# Antibody substitutions against an Enterocloster HPr-family phosphocarrier

Our target was an HPr-family phosphocarrier from Enterocloster.

Target sequence: MQVVSARVTEPVGFHARPAAVAVTQAGRFKCSVELRYKDRTADMKSIIQIMKMGIPWDAQIEICCAGEDEKEAAEVIGRTMREKGLIE

Starting antibody Fv, each chain numbered sequentially: VH: QVQLQQPGAELVKPGASVKLSCKASGYTFTDAAIHWVKQRPGRGLEWIGRINADTDYTKYNEKFKSKATLTVDKPSSTAYMQLSSLTSEDSAVYYCARTILIGKLMFDYWGQGTTVTVSS VL: QAVVTQESALTTSPGETVTLTCRSSTGAITDDNYANWVQEKPDHLFTGLIGGTSNRVPGVPARFSGSLIGNKAALTITGAQTEDEAIYFCALFIKNLMVFGGGTKLTVL

A model of the two together, with the target as the first chain:
Amino acid sequence: MQVVSARVTEPVGFHARPAAVAVTQAGRFKCSVELRYKDRTADMKSIIQIMKMGIPWDAQIEICCAGEDEKEAAEVIGRTMREKGLIE
Amino acid sequence: QVQLQQPGAELVKPGASVKLSCKASGYTFTDAAIHWVKQRPGRGLEWIGRINADTDYTKYNEKFKSKATLTVDKPSSTAYMQLSSLTSEDSAVYYCARTILIGKLMFDYWGQGTTVTVSS
Amino acid sequence: QAVVTQESALTTSPGETVTLTCRSSTGAITDDNYANWVQEKPDHLFTGLIGGTSNRVPGVPARFSGSLIGNKAALTITGAQTEDEAIYFCALFIKNLMVFGGGTKLTVL
């Protein structure tokens, strides 16, 4: 299991466009991709689950990749979301 | 009805500190960030920083990082800004304003401001 | 350090349409700058009008609208009223900070 720890820098949180970017990136990989915030978890490949989490600006989150391509998934997802200004 | 309540005035001496309050009501305090803004006569607005009322995470304008300290007290739904080592440059009106942490970034409600006068 | 620039003053008349603009020293303003418009009336009365470029704060009259025009953010008042005489500030989200403009004094004659 590979884990990316990050802070949300998108001022609308993971809502609308940021949520769609997250789903698109997670969907590139075969492994499970789980988004964790406080005591809540969501499938990062499901836009409905991400939006239901209500992840706000400045939130501390974890992205957990587990499966065959977990290392590449964690590296690419983490890098891409930082480049797009969603996390740091 | 959302309200941010601030004291009207503070008179303080040079070199002292002051702790300004912003009491929130009419909403769930932890759903928002509280921002602090400085206004001097004939000058625009300066953003001092924000505090996430849920996590206590703070972000400061670099100019104010050694001057201001932002905190919250969740049980009383109150945000605070402490200004240290006061000089005449700190004489201003200071506002708190909120933004909701999810959805749209908007300064929807403002306090009426606290006038800080630094005088010997 | 980013600088946000607004017209210093504009004059309009009741019933006219007026547009205030906001420019960033860092480049073109986009939806990722979440442009805000705030009104200041006499005795330090601040009211939020617009956030996220075009989203009106609940309770704000429909004559206030926000948009992007070219490289700038814009606040348009369609059918200005005498009570709209005020100072209008824009604020932009730039590199995880909020940056305010210098304000535009709107006179309604």
């Amino acid at each position: 299991m590979q884990v990316v720890s990050a802070r949300v820098t998108e001022p609308v949180g993971f809502h609308a466009r940021p949520a769609a970017v997250a789903v698109t990136q997670a969907g590139r990989f075969k492994c499970s991709v789980e988004l964790r915030y406080k005591d809540r978890t969501a499938d990062m490949k499901s836009i409905i689950q991400i939006m239901k989490m209500g992840i706000p600006w400045d939130a501390q989150i974890e992205i957990c990749c587990a499966g065959e391509d977990e290392k590449e998934a964690a590296e690419v997802i983490g890098r891409t979301m930082r480049e797009k200004g969603l996390i740091e | 009805q959302v309200q941010l309540q601030q004291p009207g005035a503070e008179l303080v001496k040079p070199g002292a500190s002051v702790k300004l309050s912003c009491k929130a009501s009419g909403y769930t305090f932890t759903d928002a960030a509280i921002h602090w803004v400085k206004q001097r006569p004939g000058r625009g607005l300066e953003w001092i920083g924000r505090i996430n009322a849920d996590t206590d995470y703070t972000k400061y304008n670099e100019k104010f990082k050694s001057k201001a300290t932002l905190t919250v007290d969740k049980p009383s739904s109150t945000a605070y800004m402490q200004l240290s080592s006061l000089t005449s440059e700190d004489s201003a009106v200071y506002y708190c304003a909120r933004t909701i942490l999810i959805g749209k970034l908007m300064f929807d409600y403002w306090g009426q401001g606290t006038t800080v006068t630094v005088s010997s | 350090q980013a600088v946000v620039t607004q017209e210093s003053a504009l004059t309009t008349s009741p019933g006219e349409t007026v547009t205030l603009t906001c420019r960033s020293s860092t480049g073109a303003i986009t939806d990722d700058n979440y442009a805000n418009w705030v009104q200041e009336k006499p005795d330090h009365l601040f009211t939020g009008l617009i956030g996220g470029t075009s989203n009106r704060v609940p309770g704000v009259p429909a004559r206030f609208s926000g948009s992007l025009i070219g490289n700038k953010a814009a606040l348009t008042i369609t059918g200005a009223q005498t009570e709209d005489e005020a100072i209008y500030f824009c604020a932009l989200f730039i590199k995880n900070l909020m940056v305010f403009g210098g304000g535009t004094k709107l006179t309604v004659l």

Every structure and binding effect you will meet here was computed, and none was measured.

## H:Leu101Trp

I'll mark the antibody's heavy and light chains H: and L:, leaving target residues unprefixed. We began in CDR-H3, where H:Leu101 made a backbone-to-backbone hydrogen bond with Trp57. With tryptophan there, the modelled interface deteriorated sharply. The complex could not be placed reliably, so crowding by the large ring is only a guess.

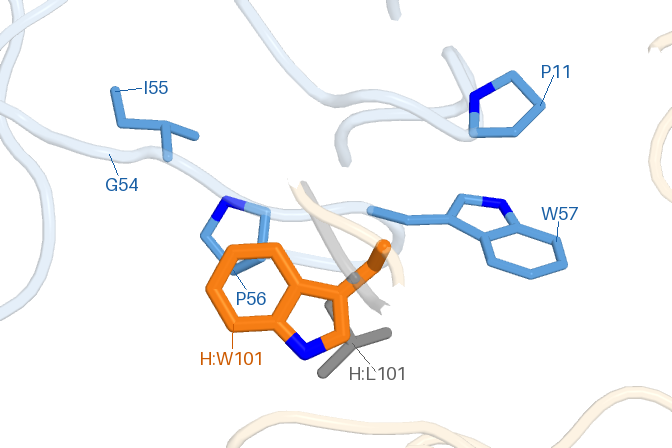
H:Leu101Trp near Pro11 and Gly54 through Trp57, with the old side chain gray, the new one orange and the target blue. Only one of the repeated predictions is pictured each time, with dashes for its possible hydrogen bonds; some don't hold up in repeat predictions, and the text doesn't count them.

## H:Tyr57Gln/H:Leu101Met

The starting design remained the parent, our best so far. This round paired methionine at H:101 with glutamine in place of CDR-H2's H:Tyr57, which lay against Arg7 and Asp58. The modelled interface deteriorated. Again the binding geometry was uncertain, and we cannot blame either substitution individually.

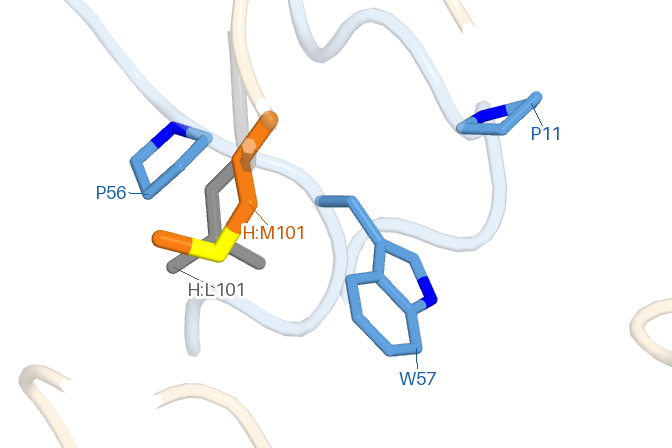
H:Leu101Met with Pro11, Pro56 and Trp57.

## H:Leu105Phe

Further along CDR-H3, H:Leu105 rested on Pro11 and Trp57. Phenylalanine improved the modelled interface, giving us a new parent. It kept both partners, while H:Leu101 gained packing with Trp57 and H:Ile102 with His15, although L:Asp32 came near the like-charged Glu10. A flat aromatic face probably fitted the proline and tryptophan rings better.

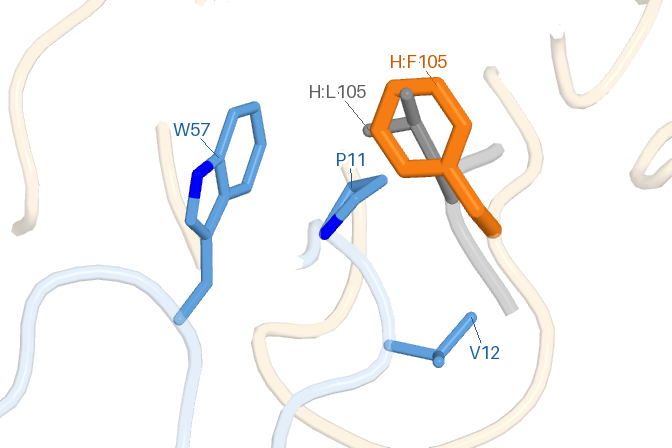
H:Leu105Phe with Pro11, Val12 and Trp57.

## H:Phe105Tyr

What about adding a hydroxyl to that ring, seated against Pro11 and Trp57? The modelled interface deteriorated, so phenylalanine stayed. Tyrosine held the same partners and CDR-H2 gained hydrogen bonds, but H:Ile102 lost His15 and Ile55, and L:Asn96 lost Thr9. Perhaps the hydroxyl was awkward to accommodate and shifted its neighbors.

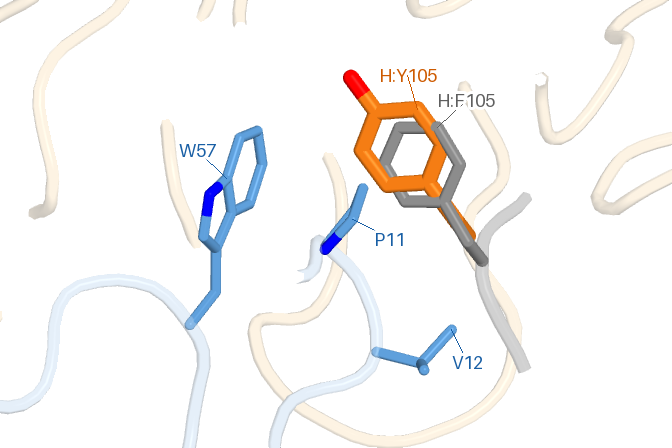
H:Phe105Tyr with Pro11, Val12 and Trp57.

## H:Lys104Leu

Next door, H:Lys104 only grazed Val12. Swapping it for leucine left the modelled interface essentially unchanged, and we kept the parent. Leucine grazed Val12 too, suggesting that this side chain contributed little either way.

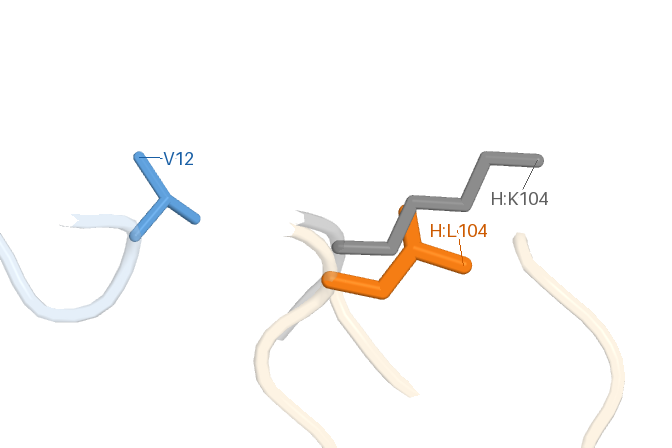
H:Lys104Leu with Val12.

## H:Gly103Ile

H:Gly103, also in CDR-H3, hydrogen-bonded to Val12, backbone to backbone. When it became isoleucine, the modelled interface deteriorated, and the substitution was dropped. The bond survived and isoleucine reached His15, but H:Ile102 lost Ile55. Branching so close to the backbone may have strained the loop.

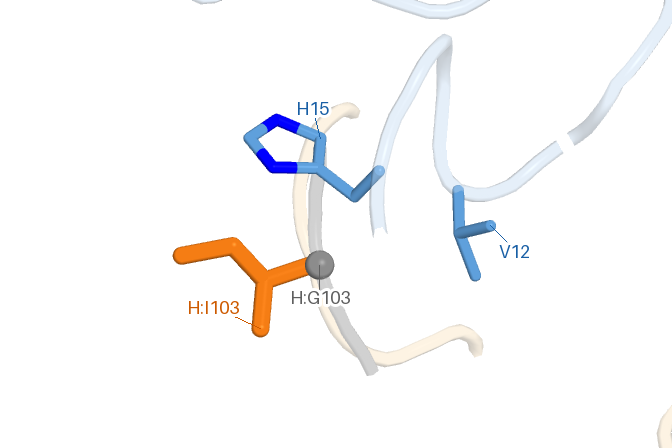
H:Gly103Ile with Val12 and His15.

## L:Asp32Ser/L:Tyr34Phe

Now to CDR-L1. L:Asp32 formed a salt bridge with Arg17 while sitting near Glu10. L:Tyr34 hydrogen-bonded to Glu10 and lay against it, Pro11 and Val12. With serine and phenylalanine in their places, the modelled interface deteriorated, so the parent stood. Serine made no lasting contact, and phenylalanine kept only the packing. Losing two polar interactions plausibly outweighed any relief from charge repulsion.

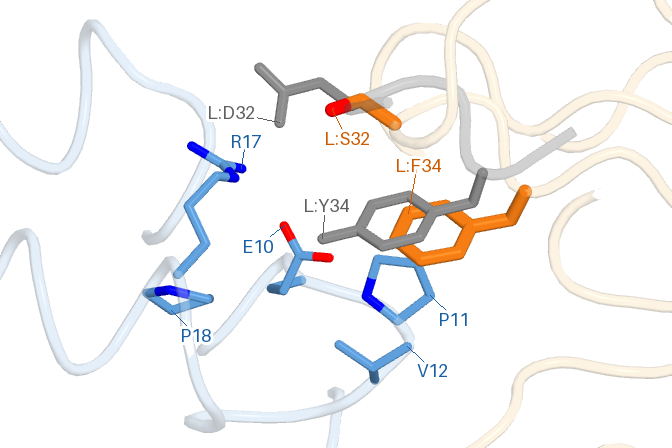
L:Asp32Ser/L:Tyr34Phe with Glu10, Pro11, Val12, Arg17 and Pro18.

## H:Gly103Lys

We returned to H:Gly103 and its backbone bond with Val12, this time with lysine. The modelled interface improved greatly, and this became the parent. Lysine kept the bond and took over His15 packing from H:Ile102. In CDR-H2, H:Asn52 and H:Tyr57 gained hydrogen bonds to Asp58 and Arg7, respectively.

Remember, isoleucine also reached His15, so that contact alone cannot explain the gain. A flexible, unbranched chain may have reached it with less strain.

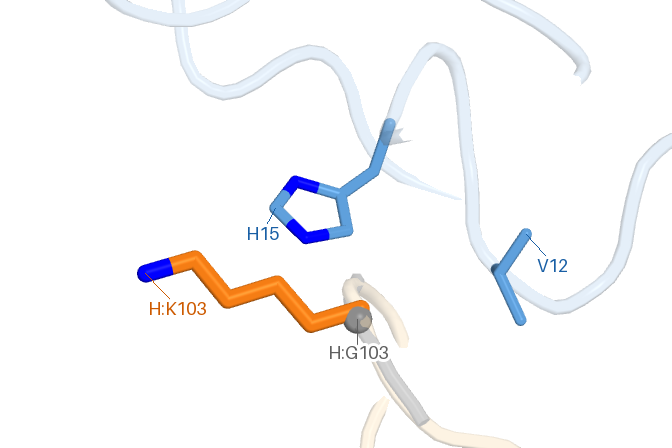
H:Gly103Lys with Val12 and His15.

## H:Thr55Val

In CDR-H2, H:Thr55 just brushed Asp58. Valine has nearly the same shape, with a methyl for the hydroxyl. The modelled interface deteriorated, and threonine stayed. Valine still brushed Asp58, but the H:Tyr57 hydrogen bond to Arg7 disappeared. The hydroxyl may have helped organize the loop.

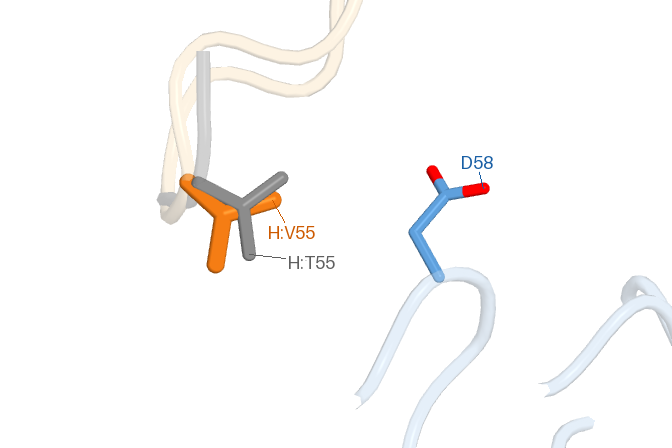
H:Thr55Val with Asp58.

## L:Tyr34Phe

Here L:Tyr34, hydrogen-bonded to Glu10 and resting on Pro11 and Val12, became phenylalanine on its own. We saw a large deterioration in the modelled interface and retained tyrosine. The ring still met all three residues, but its hydrogen bond was gone, as was the one between H:Asn52 and Asp58. That points to the hydroxyl as an important partner for Glu10's carboxylate.

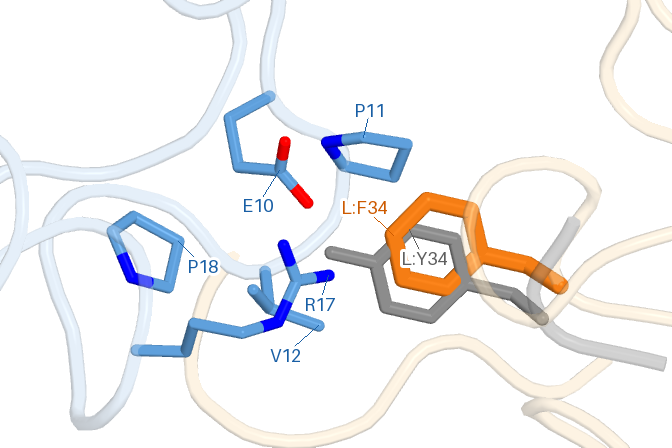
L:Tyr34Phe with Glu10, Pro11, Val12, Arg17 and Pro18.

## H:Phe105Ser

Back at H:Phe105, the ring against Pro11 and Trp57 gave way to a small, polar serine. The modelled interface deteriorated badly, leaving the parent in place. Serine merely skimmed Pro11 and Val12, and CDR-H2 lost hydrogen bonds to Asp58 and Arg7. With leucine and tyrosine also behind phenylalanine, this site seemed to want a large, wholly nonpolar ring.

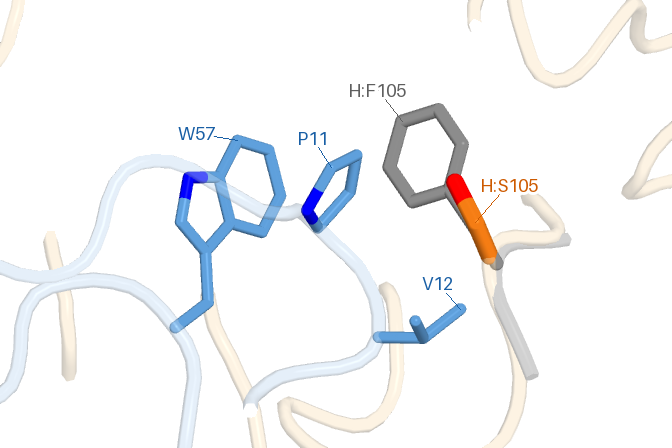
H:Phe105Ser with Pro11, Val12 and Trp57.

## H:Ile100Tyr/L:Met98Ile

This round changed H:Ile100 in CDR-H3, which hardly touched Pro11, and L:Met98 in CDR-L3, which had no consistent target contact. Together they improved the modelled interface, and both were carried forward. Tyrosine only skirted Pro11 and Trp57, and isoleucine still made no lasting contact. Elsewhere, L:Asp31 gained a salt bridge with Arg17 and L:Asn96 a hydrogen bond to Trp57, while H:Tyr57 lost its bond to Arg7. I suspect the loops settled differently, but we cannot credit either substitution alone.

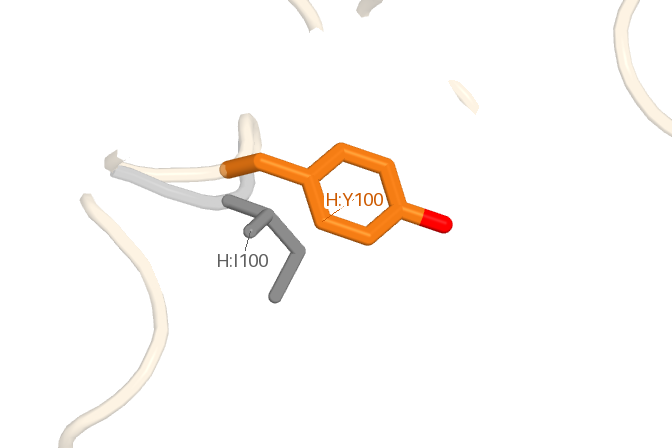
H:Ile100Tyr, with no target residue near enough to draw.

## H:Lys103Gly/L:Lys95Asn

H:Lys103, bonded to Val12 and lying against His15, reverted to glycine, while CDR-L3's L:Lys95, without a stable target contact, became asparagine. The modelled interface deteriorated, so both lysines stayed. Glycine preserved the backbone bond but lost His15, asparagine found no partner, and the L:Asp31 salt bridge vanished. This fitted the earlier benefit of H:Lys103, though the light-chain substitution may have contributed.

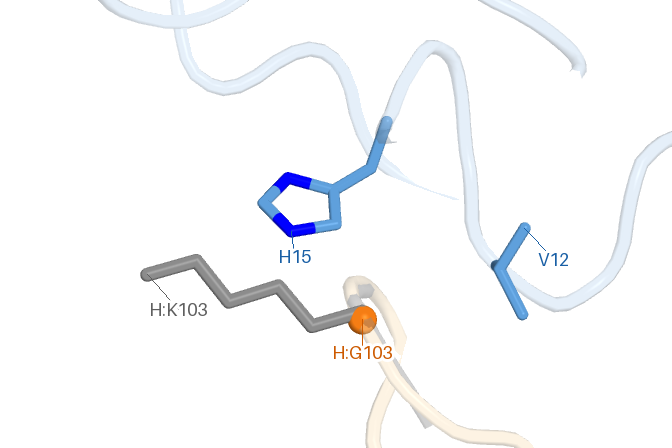
H:Lys103Gly with Val12 and His15.

## H:Leu101Phe

By now H:Leu101 held Trp57 through both packing and a backbone hydrogen bond. With phenylalanine, the modelled interface deteriorated severely, and leucine remained. The ring touched Trp57, but the backbone bond was lost, along with H:Lys103's contacts to Val12 and His15 and the L:Asp31 salt bridge. Leucine's particular shape probably let this loop sit properly, since no replacement we tried had helped.

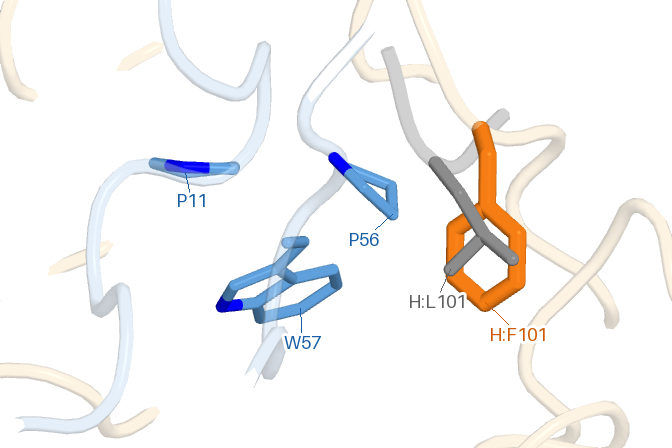
H:Leu101Phe with Pro11, Pro56 and Trp57.

## H:Asp54Glu

H:Asp54 in CDR-H2 had originally formed a salt bridge with Lys38, but in this parent scarcely reached it. Lengthening it to glutamate left the modelled interface about level, and the parent was kept. Glutamate restored that bridge while L:Asp31 lost its own with Arg17, so the effects may have cancelled.

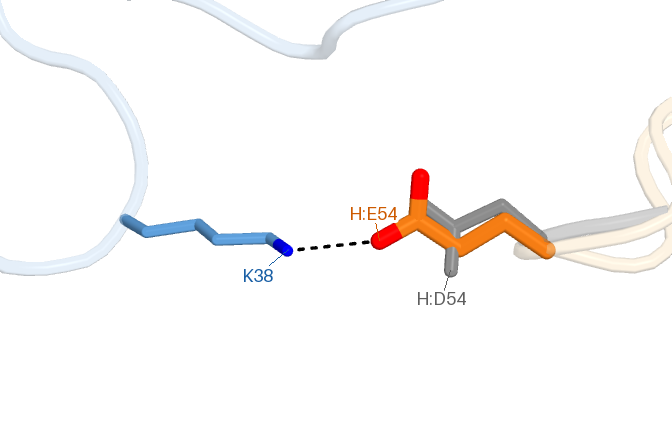
H:Asp54Glu with Lys38.

## What this target wants

Our best design carried H:Ile100Tyr/H:Gly103Lys/H:Leu105Phe/L:Met98Ile. Its interface was confidently modelled and greatly improved over the start.

Final sequence: VH: QVQLQQPGAELVKPGASVKLSCKASGYTFTDAAIHWVKQRPGRGLEWIGRINADTDYTKYNEKFKSKATLTVDKPSSTAYMQLSSLTSEDSAVYYCARTYLIKKFMFDYWGQGTTVTVSS VL: QAVVTQESALTTSPGETVTLTCRSSTGAITDDNYANWVQEKPDHLFTGLIGGTSNRVPGVPARFSGSLIGNKAALTITGAQTEDEAIYFCALFIKNLIVFGGGTKLTVL

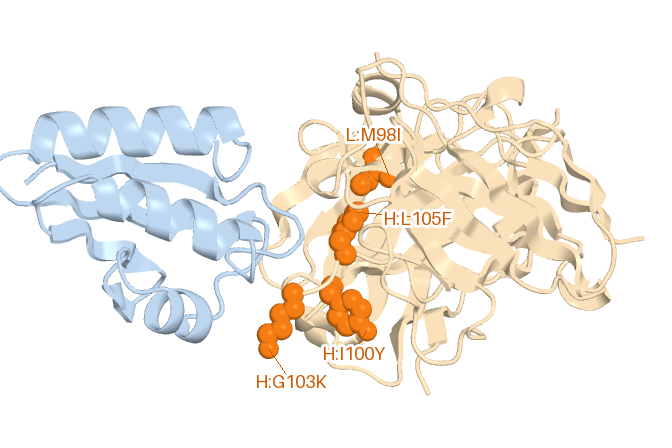
The final complex, with the target pale blue, the antibody pale orange and substituted side chains as orange spheres.

So what should you take away? The predictions favored surrounding Trp57 and Pro11 with well-fitted nonpolar side chains: phenylalanine at H:105 and leucine at H:101, alongside the untested L:Phe93 and H:His35. They favored preserving CDR-H3's backbone bonds to Trp57 and Val12, with H:Ile102 against Gly54 through Pro56 and a flexible lysine at H:103 reaching His15.

Around that core, the preferred design gave charged residues polar partners: the L:Tyr34 hydroxyl for Glu10, L:Asp31 and L:Asp32 for Arg17, and H:Arg50 and H:Asn52 for Asp58. Of these, only the hydroxyl was tested alone. H:Tyr100 and L:Ile98 were favored as a pair, while H:54 and H:104 each tolerated the one alternative tried.

The predictions argued against aromatic bulk at H:101, isoleucine at H:103, serine or tyrosine at H:105, and removing the hydroxyl from L:Tyr34 or H:Thr55.